# Substitutions in a nanobody against Protein NATD1

A helical lysine is the most distinctive residue of this site on Protein NATD1, from Rhabditomorpha: side chains from the starting nanobody's framework and all three CDRs gather around it. Every structure and binding change described here comes from a model's prediction, with no laboratory measurement.

Target sequence, possibly a single domain: FPHLGNGSAAKLCYDELPGRILDFVHTETPPDQQGKGVARMLVKEGFKYAAENKFKIRPTCPYVAKYATEMATEDERKLLTTYRDLA

Starting nanobody: QVQLQESGGGLVQAGGSLRLSCAASGTTLSTDFTGWYRQAPGKEREFVATIDRDGLTFYADSVKGRFTISRDNAKNTVYLQMNSLKPEDTAVYYCAVEEYSYEDYRFRAKYWGQGTQVTVSS

This is the structural model for those sequences.
């Protein structure tokens, strides 16, 4: 899969779907990097990448969706294909 | 029947530590996500930490670096190690098992514990 991340090395994997949608499908962290906040930082970088390149995000990866639910800013949430307007 | 039982709460001085446990019966904690939430008097319940089935974790910014979530699958138990406690950590702490839906990409709490009180005195 195409991915964001680097090194030896945590990965945020995605598929590009029609309509400028990035489907974030999987998140990996090497065992020696777990608990160091690397996965959260990758997901935040993934949102930044989507914003800068005018993509929407489909959060198939549950970890990405949990980030969006609990940690994301409102601007980040608006990038989701699942974003709901309360009005 | 599924039950989640929190334990390990109590009164502690600021700077102290507590370890909360959430023991499950009637289900296996290798579901999508298991987490801790807390509610202080007069406030909404807020997210504290979560661990997924693969061991990946999230922490609220207010607890990052002080709290550690972990899971012992042999004991079917999730823990929250709370270090460097502050008076603002005072709350009832709840564990929850959450399910992720691929139909609408949302989490829903499937089971909640009864809560354990944590009180941090200054």
């Amino acid at each position: 899969f195409p991915h964001l991340g680097n090194g030896s090395a945590a990965k945020l994997c995605y598929d590009e779907l029609p309509g400028r949608i990035l489907d974030f499908v999987h998140t990996e962290t090497p065992p020696d990097q777990q608990g160091k906040g690397v996965a959260r930082m990758l997901v935040k970088e993934g949102f930044k990448y989507a914003a800068e390149n005018k993509f929407k995000i489909r959060p198939t990866c549950p970890y990405v969706a949990k980030y969006a639910t609990e940690m994301a800013t409102e601007d980040e949430r608006k990038l989701l294909t699942t974003y709901r307007d309360l009005a | 029947q599924v039950q989640l039982q929190e334990s390990g709460g109590g009164l502690v001085q600021a700077g102290g530590s507590l370890r909360l446990s959430c023991a499950a019966s009637g289900t296996t904690l290798s579901t999508d996500f298991t987490g801790w939430y807390r509610q202080a008097p007069g406030k909404e319940r807020e997210f504290v930490a979560t661990i997924d089935r693969d061991g990946l974790t999230f922490y609220a910014d207010s607890v990052k670096g002080r709290f550690t979530i972990s899971r012992d699958n042999a004991k079917n138990t999730v823990y929250l190690q709370m270090n460097s406690l502050k008076p603002e950590d005072t709350a009832v702490y709840y564990c929850a098992v959450e399910e992720y839906s691929y139909e609408d990409y949302r989490f829903r709490a499937k089971y909640w514990g009864q809560g354990t009180q944590v009180t941090v005195s200054s």

Numbering is sequential along each chain, not by an antibody scheme. The lysine is the target's Lys66, on a helix with Pro62, Tyr63, Ala65, Tyr67, Glu70 and Met71. The target's Arg58, Pro59, Thr60 and Thr82 form an adjoining patch facing CDR3. All substitutions are in the binder, and each variant is built on and compared with the running best.

## 1. Glu98Met and Tyr100Phe

In CDR3, Glu98 forms a salt bridge with the target's Lys66, close to the like-charged Glu70. Tyr100 hydrogen-bonds to the backbone of target Pro59 and rests against Pro62 and Ala65.

Predicted binding is much weaker, and the starting design stays. The model finds no reliable pose. Methionine lacks the charge and phenylalanine the hydroxyl, so either lost polar contact could be responsible.

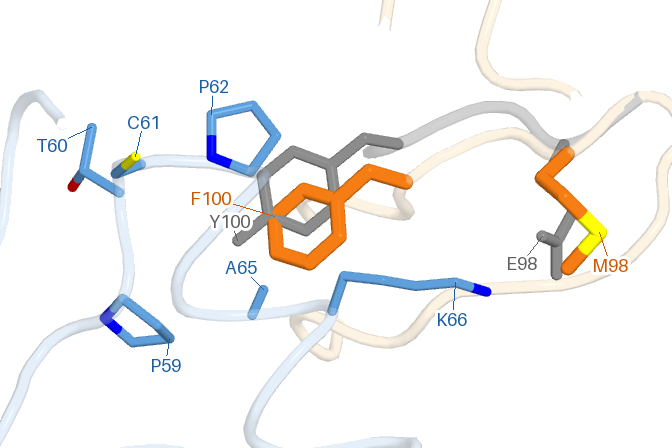
Tyr100Phe and Glu98Met overlaid on the earlier pose, with old side chains gray, new ones orange, and target residues including Pro59, Pro62 and Lys66 blue. Here and below, any dashes link polar atoms that lie close in one sampled model; the text follows the consensus of the predictions, so the two can differ.

## 2. Thr57Lys and Tyr105Asp

Thr57 in CDR2 makes a backbone hydrogen bond to the target's Tyr63. Tyr105 in CDR3 hydrogen-bonds to target Arg58 and lies against it, Pro59, Thr60 and Thr82.

The variant underperforms badly in silico and is dropped. Its placement is uncertain. Aspartate could in principle pair with arginine, but is probably too short to cover the patch, though the added lysine may also contribute.

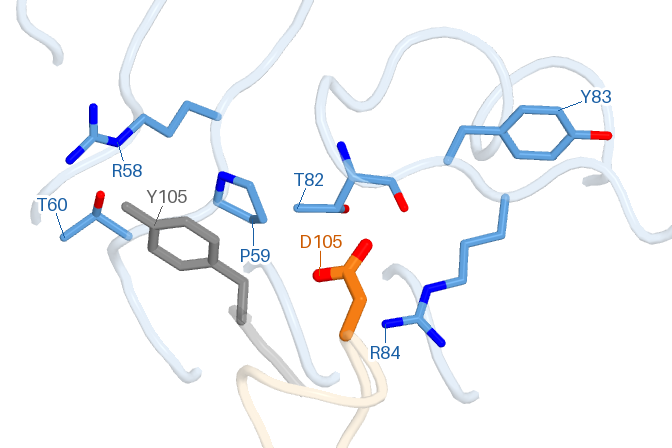
Tyr105Asp overlaid on the earlier pose, near target Arg58, Pro59, Thr60 and Thr82.

## 3. Asp54Asn and Phe58Met

Both positions are in CDR2. Asp54 has no consistent target contact, while Phe58 sits against the target's Arg40, Tyr63, Lys66, Tyr67 and Met71.

This variant is predicted to bind more tightly and becomes the running best. Met58 keeps those neighbors except Arg40, Asn54 grazes target Gln34, and the binder's Phe33 gains contact with target Tyr63. A flexible hydrophobic chain may fit the helix better than a rigid ring, although removing the charge at 54 could also explain the gain.

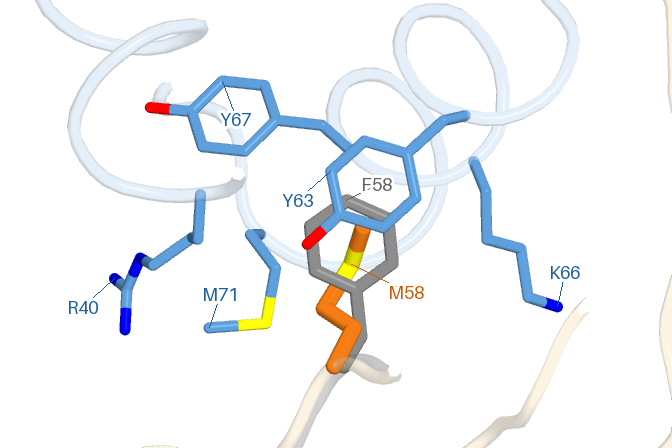
Phe58Met among target Arg40, Tyr63, Lys66, Tyr67 and Met71.

## 4. Leu56Ile and Tyr105Asp

In the running best, Leu56 of CDR2 nestles against the target's Thr27, Ala39 and Tyr63. Tyr105 still covers the target's Arg58 patch.

The predicted effect is strongly negative, so neither substitution is kept. No dependable pose emerges. Tyr105Asp has now accompanied two large drops, making it the likelier cause, though isoleucine's branching near the backbone may also fit poorly.

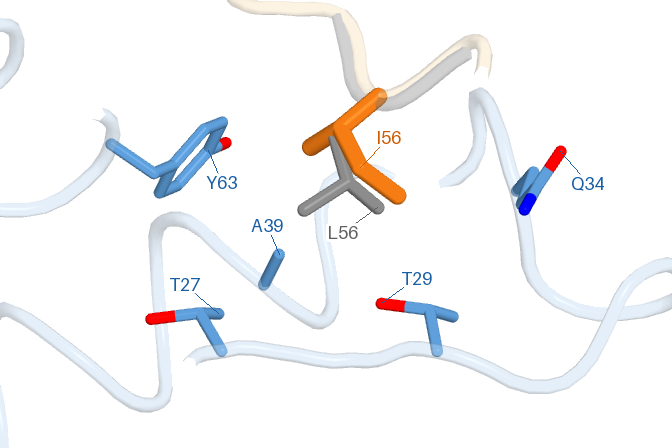
Leu56Ile overlaid on the earlier pose, beside target Thr27, Ala39 and Tyr63.

## 5. Asp104Asn and Tyr105Trp

Asp104 in CDR3 only brushes the target's Thr82, next to where Tyr105 bonds to target Arg58.

By the model, this variant is far less likely to bind, and it is set aside. The complex is too uncertain to yield contacts. Tryptophan is aromatic but bulkier and lacks the hydroxyl, so it may not suit the patch. Losing Asp104's charge could matter too.

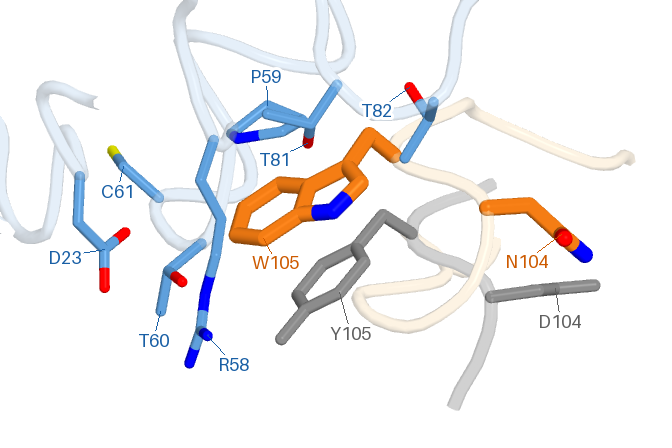
Tyr105Trp and Asp104Asn overlaid on the earlier pose, near target Arg58, Thr60 and Thr82.

## 6. Glu98Asn and Tyr102Phe

Glu98 supplies the salt bridge to the target's Lys66, and Tyr102, also in CDR3, leans on target Thr60 and Pro62.

The pair is predicted to bind much more weakly, leaving the running best unchanged. The model cannot settle on a pose. Phenylalanine preserves the ring at 102, so suspicion falls mainly on the shorter, neutral asparagine, which cannot form the salt bridge.

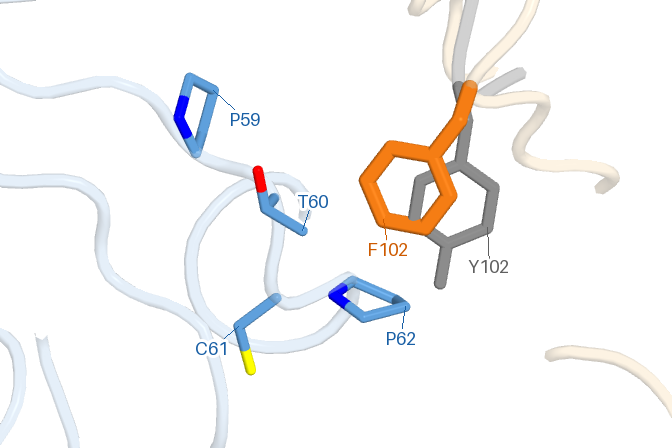
Tyr102Phe overlaid on the earlier pose, by target Thr60 and Pro62.

## 7. Leu56Asp and Glu98Ile

Leu56 contacts the target's Thr27, Ala39 and Tyr63, while Glu98 pairs with target Lys66.

In silico the variant underperforms by a wide margin and is discarded. It has no trustworthy pose. Either mismatch is plausible: aspartate puts a charge into a largely nonpolar contact, and isoleucine leaves the lysine without its acidic partner.

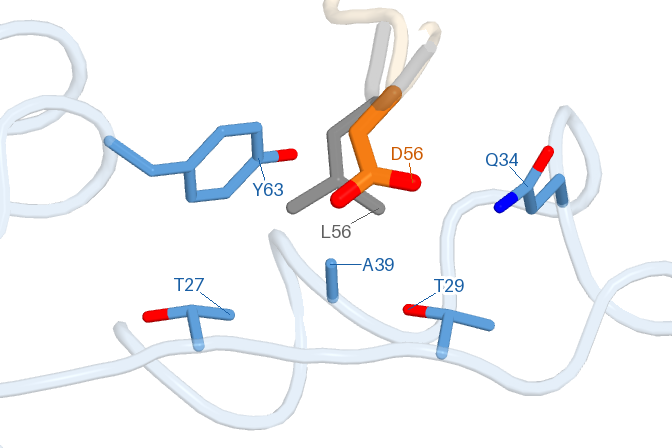
Leu56Asp overlaid on the earlier pose, facing target Thr27, Ala39 and Tyr63.

## 8. Gly55Lys and Glu98Asp

Gly55 in CDR2 makes only glancing contact with the target's Gln34. Glu98 reaches target Lys66, with Glu70 nearby.

Predicted binding is again far weaker, and the running best holds. No pose is well supported. Aspartate keeps the charge but is one carbon shorter, suggesting that reach matters as well. Replacing glycine, however, may strain the CDR2 turn independently.

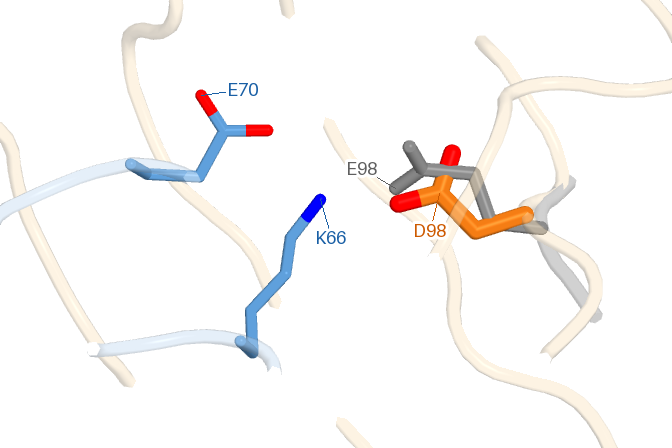
Glu98Asp overlaid on the earlier pose, with target Lys66 and Glu70.

## 9. Phe33Asp and Leu56Phe

Phe33 in CDR1 lies against the target's Pro62, Tyr63 and Lys66. Leu56 meets target Tyr63 too, along with Thr27 and Ala39.

The predicted effect is negative, and the variant is not kept. Asp33 has no consistent contact, and Phe56 retains only target Tyr63. The binder's Thr57 loses its backbone hydrogen bond to that tyrosine, while its Arg106 gains one to the backbone of target Thr82. Reduced nonpolar packing at both substituted positions probably outweighs the new bond.

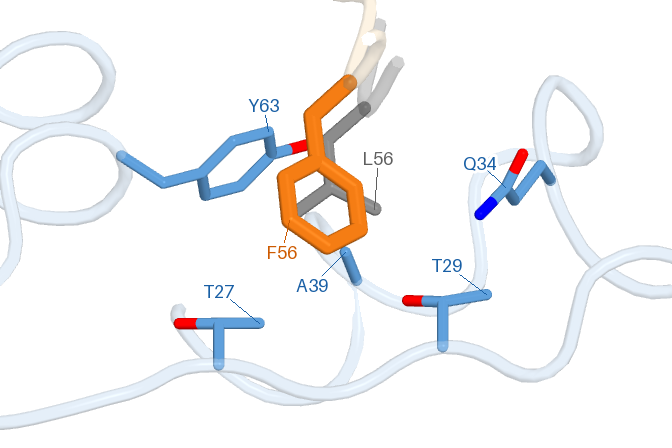
Leu56Phe with target Thr27, Ala39 and Tyr63.

## 10. Thr50Glu and Met58Gln

In CDR2, Thr50 touches the target's Lys66, and Met58 fits against target Tyr63, Lys66, Tyr67 and Met71.

The model rates this variant much less likely to bind, so it goes no further. Its position on the target is unresolved. Glutamine is about methionine's size but may be too polar for these neighbors. Glutamate, despite complementing lysine, may crowd a spot that threonine already fills.

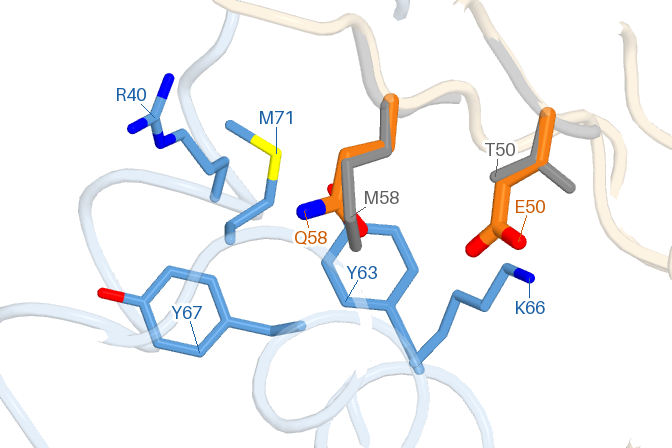
Met58Gln and Thr50Glu overlaid on the earlier pose, near target Tyr63, Lys66, Tyr67 and Met71.

## 11. Phe33Asp and Tyr105His

Phe33 covers the target's Pro62, Tyr63 and Lys66, while Tyr105 spans the target patch from Arg58 to Thr82.

The variant underperforms in silico and is passed over. Asp33 again finds no steady partner. His105 stays against target Arg58, Pro59 and Thr60, but loses the hydrogen bond and the Thr82 contact. The binder's Tyr100 gains a hydrogen bond to the backbone of target Thr60, and its Leu56 loses target Thr27. The smaller ring seems a partial stand-in for tyrosine, though its cost cannot be separated from that of Phe33Asp.

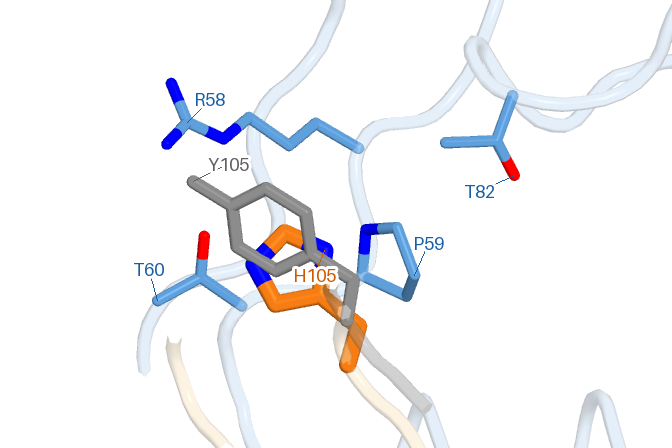
Tyr105His against target Arg58, Pro59, Thr60 and Thr82.

## 12. Tyr105Arg and Phe107Leu

Tyr105 bonds to the target's Arg58, and Phe107, further along CDR3, presses against target Pro62, Ala65 and Lys66.

Much weaker binding is predicted, and both substitutions are dropped. The model offers no convincing pose. Arginine would bring a positive charge toward the target's own arginine, while leucine may cover the helix less fully than a ring.

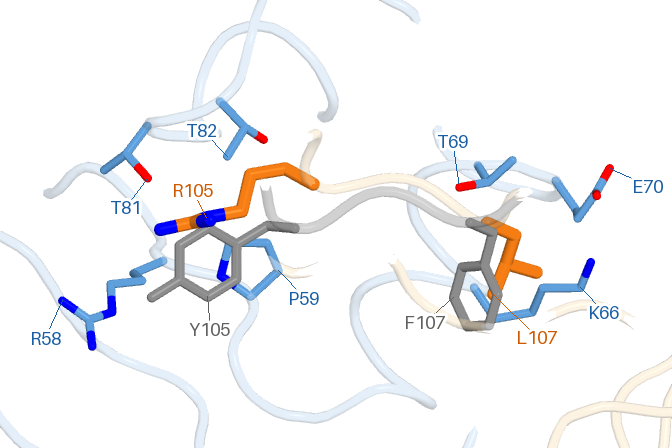
Tyr105Arg and Phe107Leu overlaid on the earlier pose, near target Arg58, Lys66 and Thr82.

## 13. Asp52Phe and Arg106Phe

Asp52 in CDR2 makes marginal contact with the target's Tyr63. Arg106 in CDR3 has no regular target partner.

This variant outperforms the running best in silico and replaces it. Phe52 packs against target Tyr63 and Lys66, contacts that the binder's Phe33 gives up, while Phe106 makes no steady contact. The binder's Phe47 now also meets Lys66, and its Glu98 is no longer close to target Glu70. A ring against the tyrosine and the lysine's hydrocarbon stem plausibly explains the gain, but an indirect effect of Phe106 cannot be excluded.

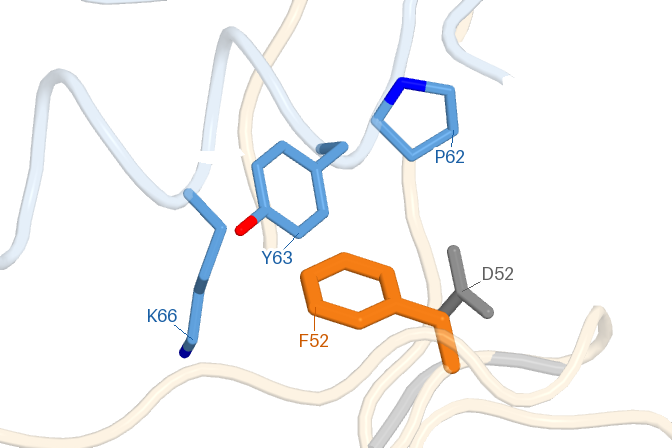
Asp52Phe beside target Pro62, Tyr63 and Lys66.

## 14. Thr57Arg and Phe107Val

Thr57 holds the target's Tyr63 through a backbone hydrogen bond, and Phe107 rests on target Pro62, Ala65 and Lys66.

The variant is predicted to bind far more weakly and is not carried forward. No credible pose is found. Valine is probably too small to replace the ring. A backbone bond need not depend on the side chain, so the contacts do not explain any cost from arginine.

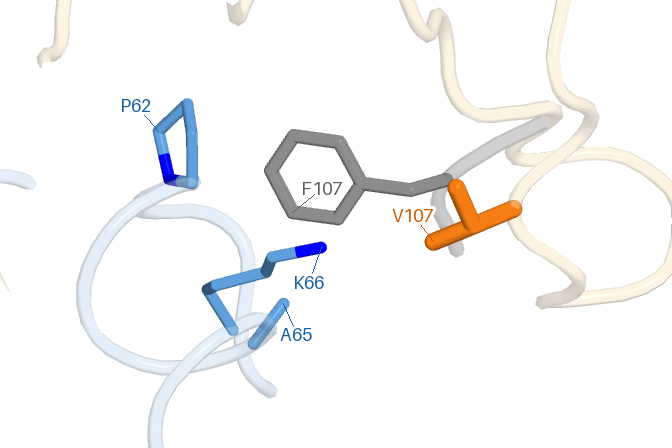
Phe107Val overlaid on the earlier pose, at target Pro62, Ala65 and Lys66.

## 15. Phe33Arg and Tyr105Pro

Phe33 now contacts only the target's Pro62, while Tyr105 retains its hydrogen bond and packing on the target's Arg58 patch.

The predicted effect is large and negative, so the running best remains. The pose is undetermined. Proline removes the aromatic ring and could reshape CDR3, and arginine at 33 would add positive charge near target Lys66.

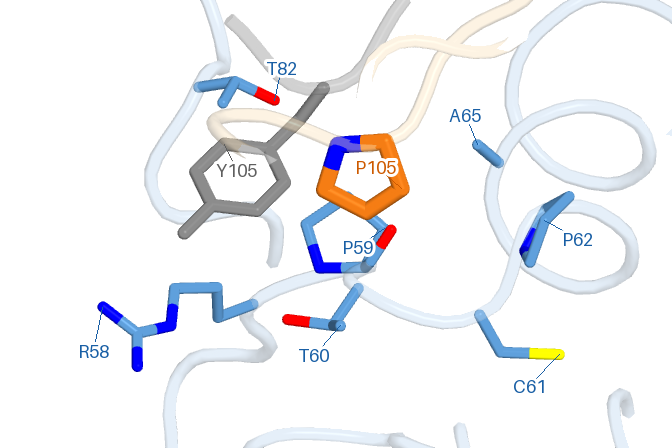
Tyr105Pro overlaid on the earlier pose, near target Arg58, Pro59, Thr60 and Thr82.

## 16. Tyr105Arg and Phe107Tyr

Tyr105 lies across the target's Arg58, Pro59, Thr60 and Thr82, and Phe107 across target Pro62, Ala65 and Lys66.

Predicted binding is weaker, and the variant is not adopted. Arg105 touches target Pro59 and Thr82 and hydrogen-bonds to Thr60, but sits near the like-charged Arg58. Tyr107 keeps target Ala65 and Lys66 and hydrogen-bonds to the backbone of Pro62. Charge repulsion may explain the drop. It is milder than when Tyr105Arg came with Phe107Leu, which suggests a ring at 107 helps, although the parent designs differ.

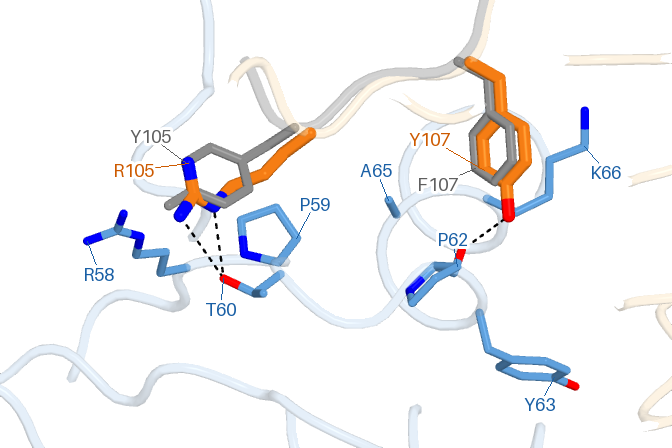
Tyr105Arg and Phe107Tyr with target Arg58, Thr60, Pro62 and Lys66.

## The resulting design and what the site favors

The best design overall is variant 13, carrying Asp52Phe, Asp54Asn, Phe58Met and Arg106Phe. It is predicted to bind much more tightly than the start, with moderate confidence in the modelled interface.

Final nanobody: QVQLQESGGGLVQAGGSLRLSCAASGTTLSTDFTGWYRQAPGKEREFVATIFRNGLTMYADSVKGRFTISRDNAKNTVYLQMNSLKPEDTAVYYCAVEEYSYEDYFFRAKYWGQGTQVTVSS

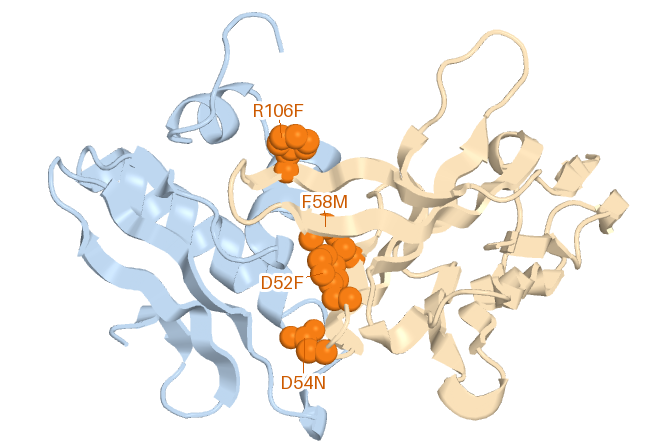
The whole final complex, with the target pale blue, the binder pale orange, and side chains that differ from the start as orange spheres.

Because substitutions came in pairs, preferences at single positions remain inferences. The predictions favor surrounding the target's Lys66 with both polar and nonpolar partners. The binder's Glu98 provides a salt bridge and Tyr37 a hydrogen bond, while Phe47, Thr50, Phe52, Met58 and Phe107 pack around it. Around target Tyr63, they favor hydrophobic side chains: the binder's Phe52, Leu56 and Met58.

In CDR3, the predictions favor tyrosine at 105 for the target's Arg58 patch and an aromatic ring at 107. The binder's Tyr100, Tyr102 and Phe33 complete the cover over target Pro62. Its Asp61 forms a salt bridge with target Arg40, an untested contact with the binder's like-charged Lys64 nearby.

By the model, the changes to avoid are shortening or neutralizing Glu98, replacing Tyr105, shrinking Phe107, and putting charged or polar side chains at binder positions 33, 56 or 58. Long basic side chains at 57 also appear only in variants with far weaker predicted binding.